# Redesigning a minibinder for a Bacillaceae Fic protein

The target, a Fic family protein from Bacillaceae (possibly a single domain of it): MQEQINQLFEWYERNKDSLHPIALASHFHFRLVYIHPFADGNGRTARLVMNLILMQHGYPPAIIKAAPEHRLRYYGTLEKASIEGDIEPFVTLVADCVEESLQQYLQGLGIDKQGDDE

The starting binder, 76 residues long: EDFEEFIEALGKFFKANFSSMKENGRTEELEEFAEMVEEAVEEAEEDDDDDDDDDDEEERRALAIAYEAVLEALRQ

Here is the predicted structure of the unmutated complex.
Amino acid sequence: MQEQINQLFEWYERNKDSLHPIALASHFHFRLVYIHPFADGNGRTARLVMNLILMQHGYPPAIIKAAPEHRLRYYGTLEKASIEGDIEPFVTLVADCVEESLQQYLQGLGIDKQGDDE
Amino acid sequence: EDFEEFIEALGKFFKANFSSMKENGRTEELEEFAEMVEEAVEEAEEDDDDDDDDDDEEERRALAIAYEAVLEALRQ
Repeated sequence: MQEQINQLFEWYERNKDSLHPIALASHFHFRLVYIHPFADGNGRTARLVMNLILMQHGYPPAIIKAAPEHRLRYYGTLEKASIEGDIEPFVTLVADCVEESLQQYLQGLGIDKQGDDE
Repeated sequence: EDFEEFIEALGKFFKANFSSMKENGRTEELEEFAEMVEEAVEEAEEDDDDDDDDDDEEERRALAIAYEAVLEALRQ
């Protein structure tokens, strides 16, 4: 396990300046969960690390909502990455979450109030 | 064994990144992240009614490492 963790950190250092930050964070999250599946709260820890990476690159945090359809998408996209090797649905999910967080920040600043939907 | 090595490596990762952010004057981002970690710690403690307490203990330890690391960085 220590070698897998070291390899993950080396991969991060090699790619942090070349991968898009959302892709970087998503891959890190996936690989972290893959290395240590026994930490069943691993979703919270992996999401914290993912959000640290996002914030370091100037993005708002990605929030995975608790509603069942959002949880199913979250787990489903991670399963697809594990079984099929296709992480792009998970990367898209993270991007969508980041966009939603950005919209909430803009709403807090009053920018979205021009839409007149109350 | 494997969990202890995992948590130790994770702690080093957090400490290095938080120290770098502090040295670069990104204290507001550190404070924001510290709030996120504190909230996650509180949520993990509130979930201790569950039969999954053994798994929750591992998560609580990981979260505590993150929390301690971010607070240490902010104290610099």

The site was a largely helical face of the target. The binder's first helix lay along target residues including I5, F9, Y12, F28, V49 and L52. Its second met the target's L48, N51 and M55, and its third reached the target's R44 and T45.

All structures and binding outcomes here came from a prediction model, with nothing measured in the lab. Each trial applied a few replacements to the running best and was compared with it.

## Trial 1: L10T, F13A and E58M

The binder's F13 rested against the target's F9, Y12, F28 and V49. Binder L10 only grazed target T45 and V49, and binder E58 grazed target H36, F38 and A39.

The variant was predicted to bind far worse, and the model could not place it reliably. Stripping a phenyl ring from a hydrophobic cluster was a plausible cause, though the other replacements may have contributed.

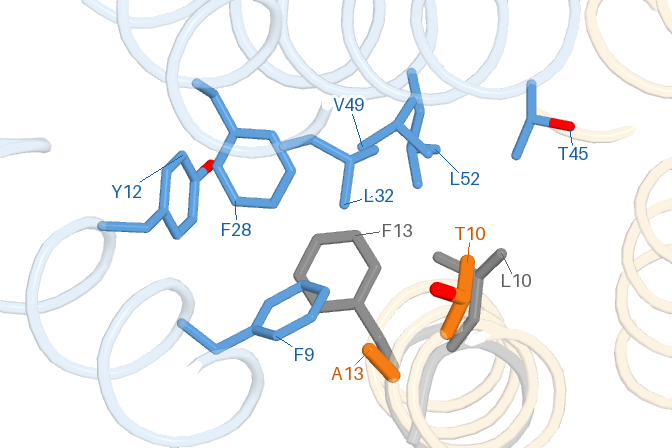
F13A and L10T near target F9, Y12, F28 and V49, with old side chains gray, new ones orange and target residues blue. These views use one predicted model apiece and draw its polar contacts as dashes; a bond that most other predictions lack is treated as absent in the text.

## Trial 2: F3L, D55N and A62E

Binder F3 touched target H36, and binder A62 touched target T45. Binder D55 sat close to a like charge, the target's D40.

The calculation strongly disfavored this set and gave no dependable pose. Any relief from charge repulsion may have been outweighed by crowding a glutamate against target T45.

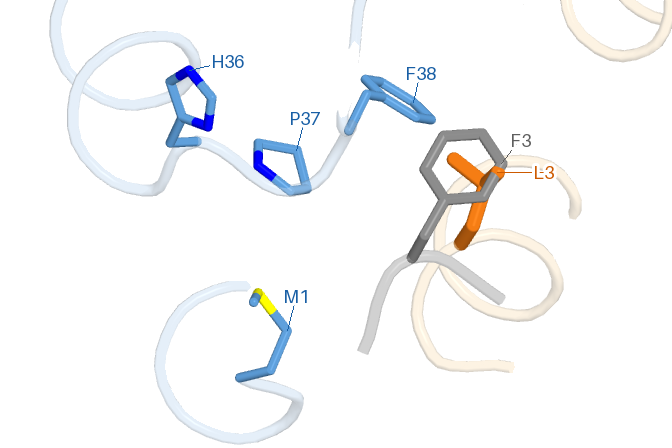
F3L beside target H36, P37 and F38.

## Trial 3: F13L and D55R

Here leucine replaced the binder's F13 in its hydrophobic cluster, and arginine replaced the binder aspartate facing target D40.

By the model, this design was less likely to bind. Binder L13 kept target F9 and F28 but lost Y12 and V49, suggesting that leucine was too small for the space. Binder R55 touched target A39 and formed no salt bridge with D40.

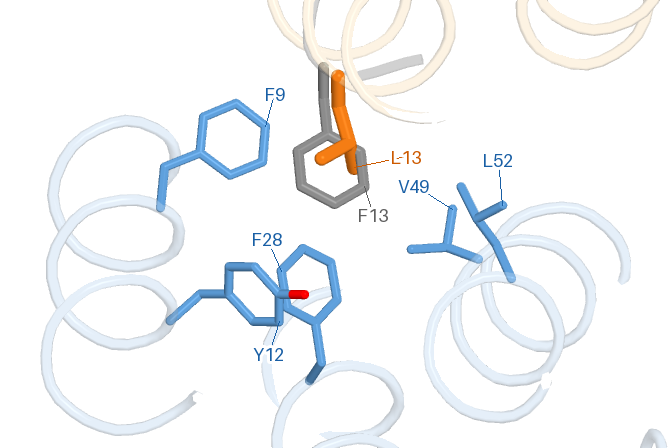
F13L among target F9, Y12, F28 and V49.

## Trial 4: E32A and L63R

The binder's E32 leaned on target M55, and its L63 on target R44.

Predicted binding was much worse, with no trustworthy placement. One arginine facing another could have been repulsive, and alanine offered the target's M55 little surface.

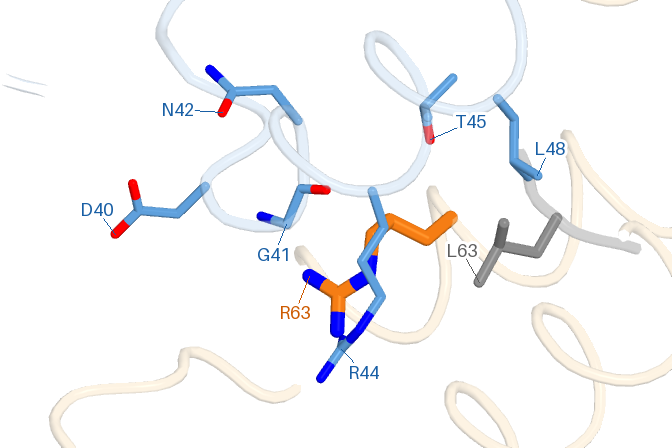
L63R near target R44, T45 and L48, with the variant laid onto the earlier design's pose.

## Trial 5: E5Q, F14V and A44E

Binder F14 covered target V49 and L52. Binder E5 touched target Q2, while binder A44 scarcely reached target R44.

The model rated this variant far less likely to bind and left its position uncertain. Valine, short and a poor helix former, may have failed to cover the hydrophobic patch.

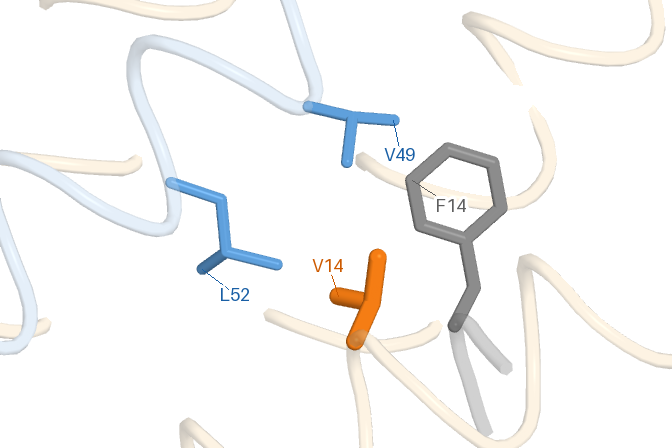
F14V next to target V49 and L52.

## Trial 6: E5R, L10A and E59N

The binder's E59 formed a salt bridge with target R44 and also touched target G41. Binder E5 met target Q2, and binder L10 brushed target T45 and V49.

This combination was heavily disfavored by the calculation, and no convincing complex emerged. Neutral asparagine could not have kept the salt bridge, which perhaps explained part of the drop.

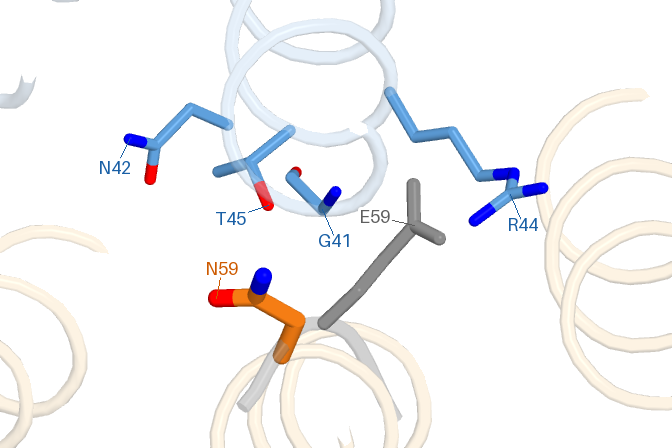
E59N beside target G41, R44 and T45.

## Trial 7: F14M and N17I

Binder F14 lay on target V49 and L52. One helical turn along, binder N17 touched target L52 and hydrogen-bonded to target Q56.

The pair was predicted to bind better and became the running best. Binder M14 kept both of its partners, while binder I17 stayed against target L52 and Q56 without the hydrogen bond. Binder L10 also settled onto target L32 and V49, and binder M36 onto target L48. Flexible methionine and nonpolar isoleucine may together have seated the helices more snugly.

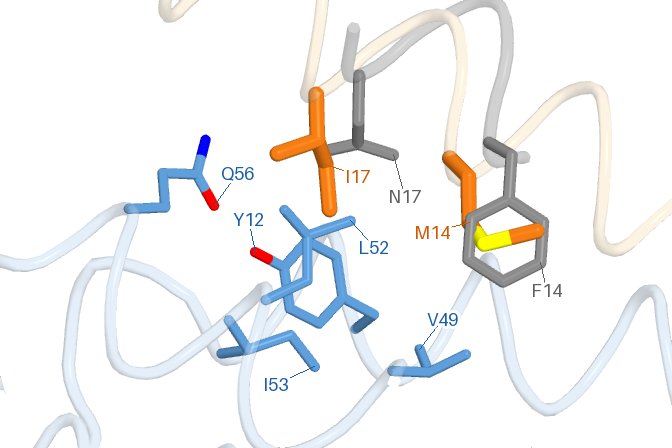
N17I and F14M near target V49, L52 and Q56.

## Trial 8: F6Q, R26M and D56R

The binder's F6 contacted target I5, L32 and H36. Its R26, in a loop, hydrogen-bonded to the backbone of target M55 and Q56. Binder D56 had no steady partner.

The calculation favored the variant, so all three replacements were carried forward. Binder Q6 stayed on target I5 and gained a hydrogen bond to H36, a polar partner that suited its amide. Binder M26 rested on target Q56 without the backbone bonds, and binder R56 remained unengaged. The new hydrogen bond may have helped, but its effect was not isolated.

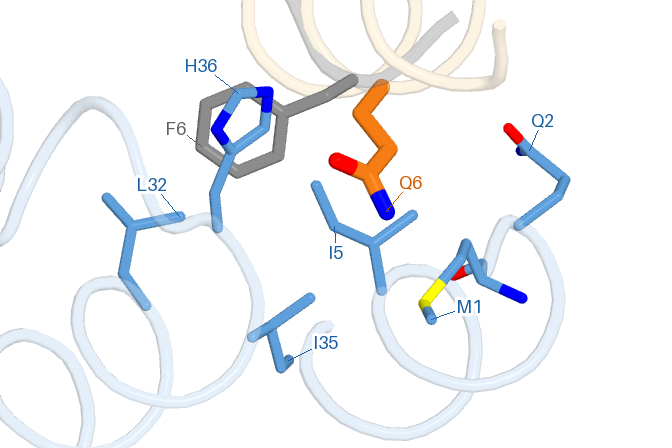
F6Q near target I5, L32 and H36.

## Trial 9: E32Q, A44T and A62I

In the running best, binder E32 touched target M55, binder A62 touched target F38, and binder A44 only skimmed target R44.

This design was more likely to bind, by the model, and took over as the running best. Binder Q32 reached target P61 as well as M55, binder I62 lay against target T45, and binder T44 remained marginal. Removing a charge beside nonpolar residues and adding bulk near the threonine were both plausible benefits.

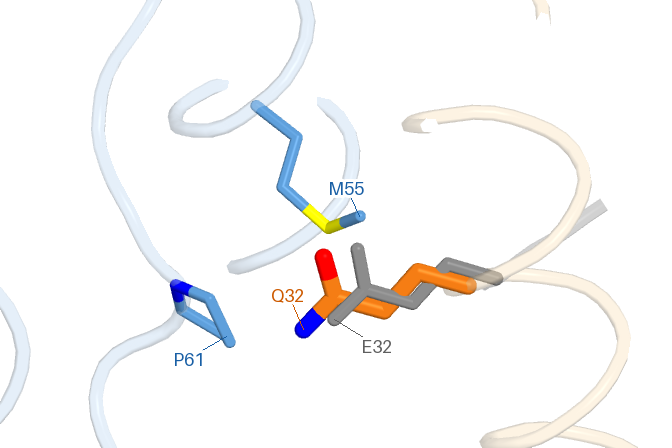
E32Q beside target M55 and P61.

## Trial 10: I17H, M21I and A40E

Binder I17 sat on target L52 and Q56, binder M21 on target M55 and Q56, and binder A40 on target R44.

The result was predicted to bind far worse and lacked a reliable pose. Polar histidine may have suited the target's leucine poorly, and branched isoleucine may have missed methionine's reach.

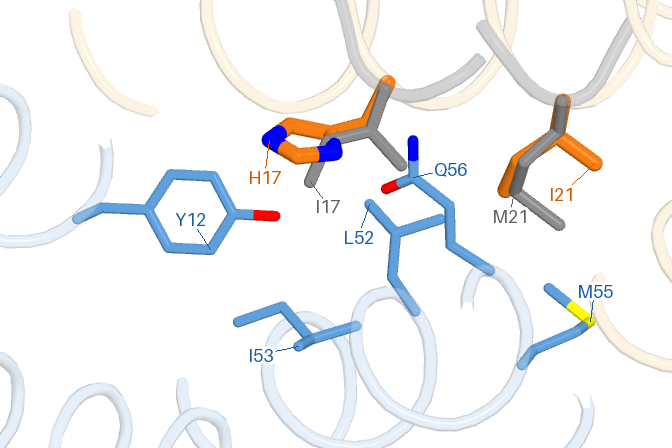
I17H and M21I near target L52, M55 and Q56.

## Trial 11: Q6K, F18L and F33M

The binder's Q6 touched target I5 and hydrogen-bonded to H36. Binder F18 contacted target L52, and binder F33 spanned target L48, L52 and M55.

The calculation disfavored these replacements by a wide margin. Binder K6 still touched target H36 but lost the hydrogen bond and the I5 contact. Binder L18 kept target L52, while binder M33 and M36 both lost target L48. Binder E58 gained target F38, but binder R56 came near the like-charged target R44. Thinner packing and poorer polar pairing probably both mattered.

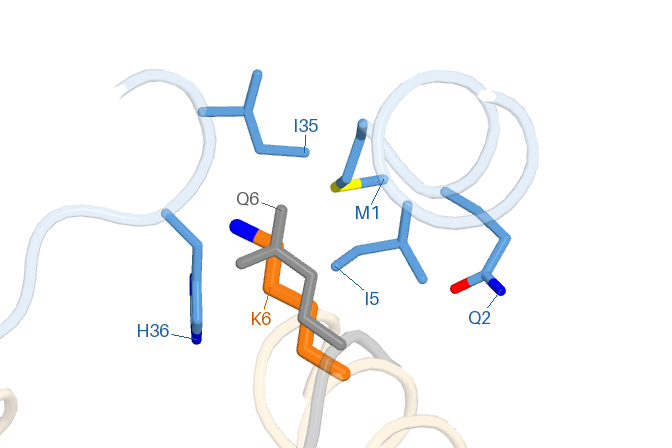
Q6K near target I5 and H36.

## Trial 12: I17W, V37E and E59A

Binder I17 met target L52 and Q56, binder V37 rested on target L48, and binder E59 paired with target R44.

By the model, binding became much less likely, and the pose was unresolved. Each replacement offered a possible explanation: a bulky ring, a charge against leucine and a missing salt bridge.

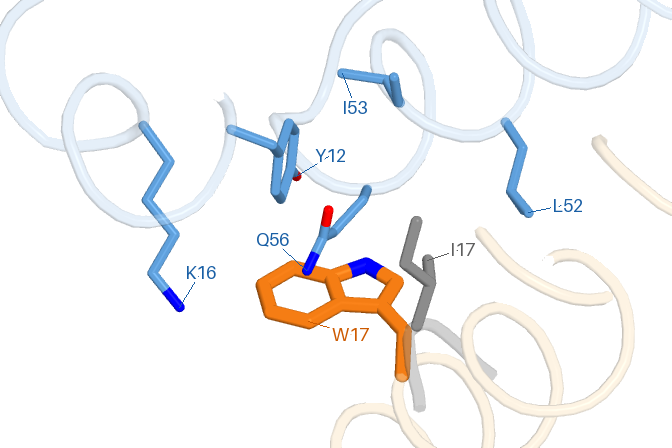
I17W near target Y12, L52 and Q56, with the variant laid onto the earlier design's pose.

## Trial 13: F13Y, F18Y and I62V

The binder's F13 occupied the cluster of target F9, Y12, F28 and V49. Its F18 touched target L52, and its I62 touched target T45.

These modest changes were predicted to make binding far worse. Binder Y13 kept target F9 but left the other three, touching target I5 and hydrogen-bonding to N6 instead. Binder Y18 and V62 kept their partners, though binder A9 lost target F9 and binder R56 approached target R44. The tyrosine hydroxyl at position 13 may have been unwelcome in the nonpolar cluster.

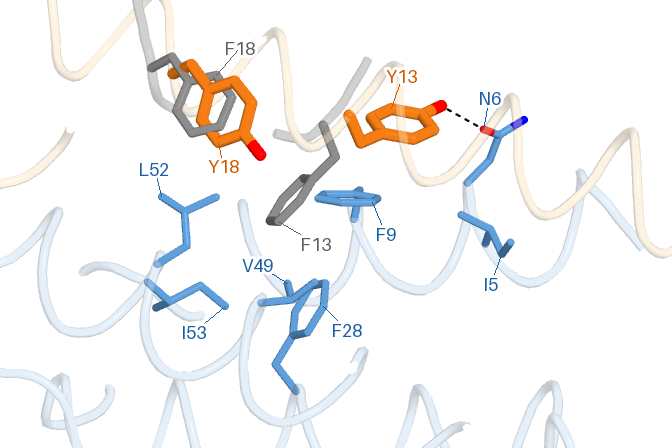
F13Y and F18Y near target I5, N6, F9, F28 and L52.

## Trial 14: A40E, T44L and E59D

All three binder positions faced target R44: A40 touched it, T44 grazed it and E59 formed a salt bridge.

Predicted binding was about the same, and the running best stayed. Binder E40 and D59 both formed salt bridges with that arginine, while binder L44 hardly touched it. Elsewhere, binder Q6 lost target H36 and binder F33 lost target M55, perhaps offsetting the gains. Because A40E was tolerated here, it seemed a less likely cause of the drop in trial 10.

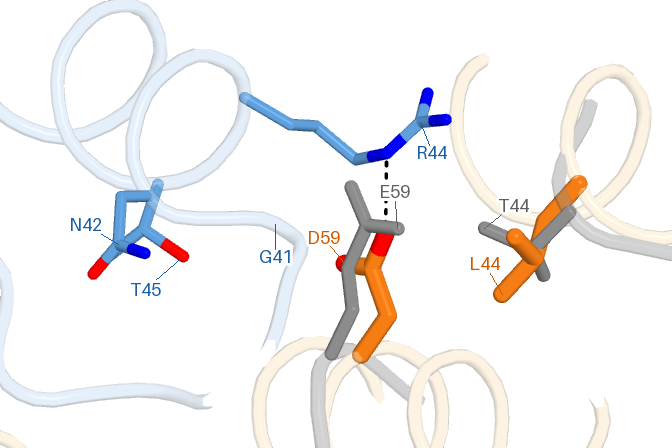
E59D and T44L near target G41, R44 and T45.

## Trial 15: L10A and Y67F

Binder L10 lightly brushed target F9, L32, T45 and V49. Binder Y67 made no lasting contact.

The variant was less likely to bind, by the model. Binder A10 grazed only target F9, and binder F67 still had no partner. Leucine may have filled useful space despite its light contacts, although an effect on the binder's own fold was also possible.

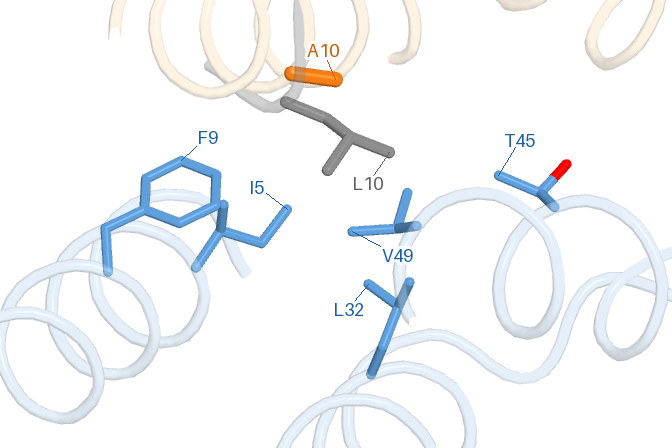
L10A near target F9, L32, T45 and V49.

## Trial 16: F3Y, F13M and F18K

Three binder phenylalanines changed: F3 at the fringe of target H36, F13 in the cluster around target F9 and F28, and F18 on target L52.

The calculation strongly disfavored the result and could not settle on a pose. Methionine lacked the ring's flat face, and lysine probably brought charge to a nonpolar patch.

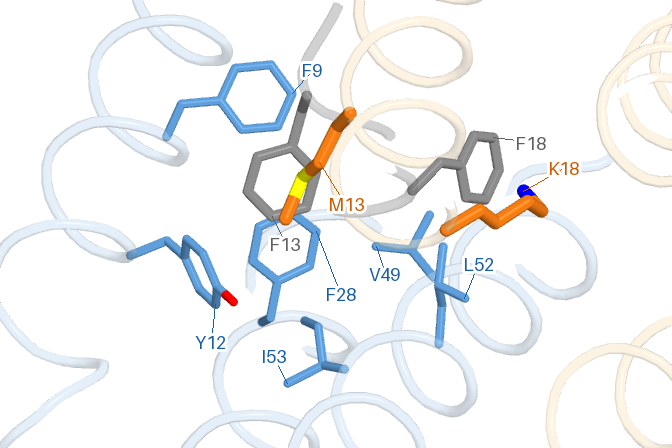
F13M and F18K near target F9, Y12, F28 and L52.

## The final design

The overall best came from trial 9 and carried F6Q, F14M, N17I, R26M, E32Q, A44T, D56R and A62I. It was predicted to bind far better than the start, with a confidently modelled interface.

Its sequence: EDFEEQIEALGKFMKAIFSSMKENGMTEELEQFAEMVEEAVEETEEDDDDDDDDDREEERRILAIAYEAVLEALRQ

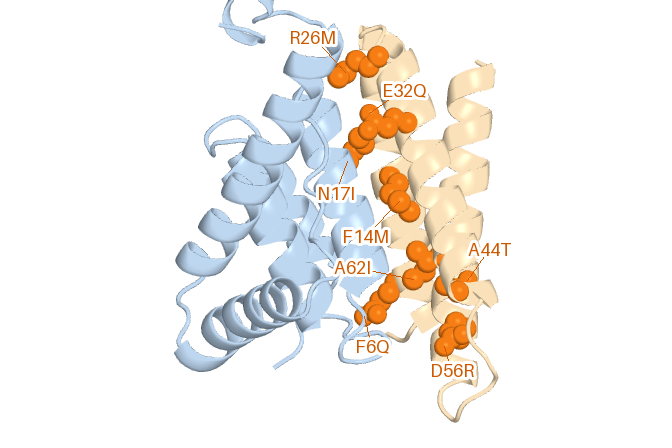
The whole final complex, with the target pale blue, the binder pale orange and side chains that differ from the start as orange spheres.

## What this target wants

The predictions favored a hydrophobic center with polar partners at its edges. Since replacements always came in groups, each preference remains an inference.

Binder position 13 favored phenylalanine against target F9, Y12, F28 and V49. Every variant with alanine, leucine, tyrosine or methionine there fared worse. The target's L48, L52 and M55 were best covered by nonpolar binder side chains: M14, I17, F18, M21, F33, M36 and V37. Leucine at binder position 10 also seemed worth keeping.

At the edges, the model favored binder Q6 hydrogen-bonding to target H36, neutral Q32 beside target M55 and P61, and I62 on target T45. The target's R44 suited acidic partners, supplied in the final design by binder E43 and E59.

The predictions argued against removing the negative charge at binder position 59, placing positive charge near target R44, shrinking the central side chains, or putting polar groups into the hydrophobic patch.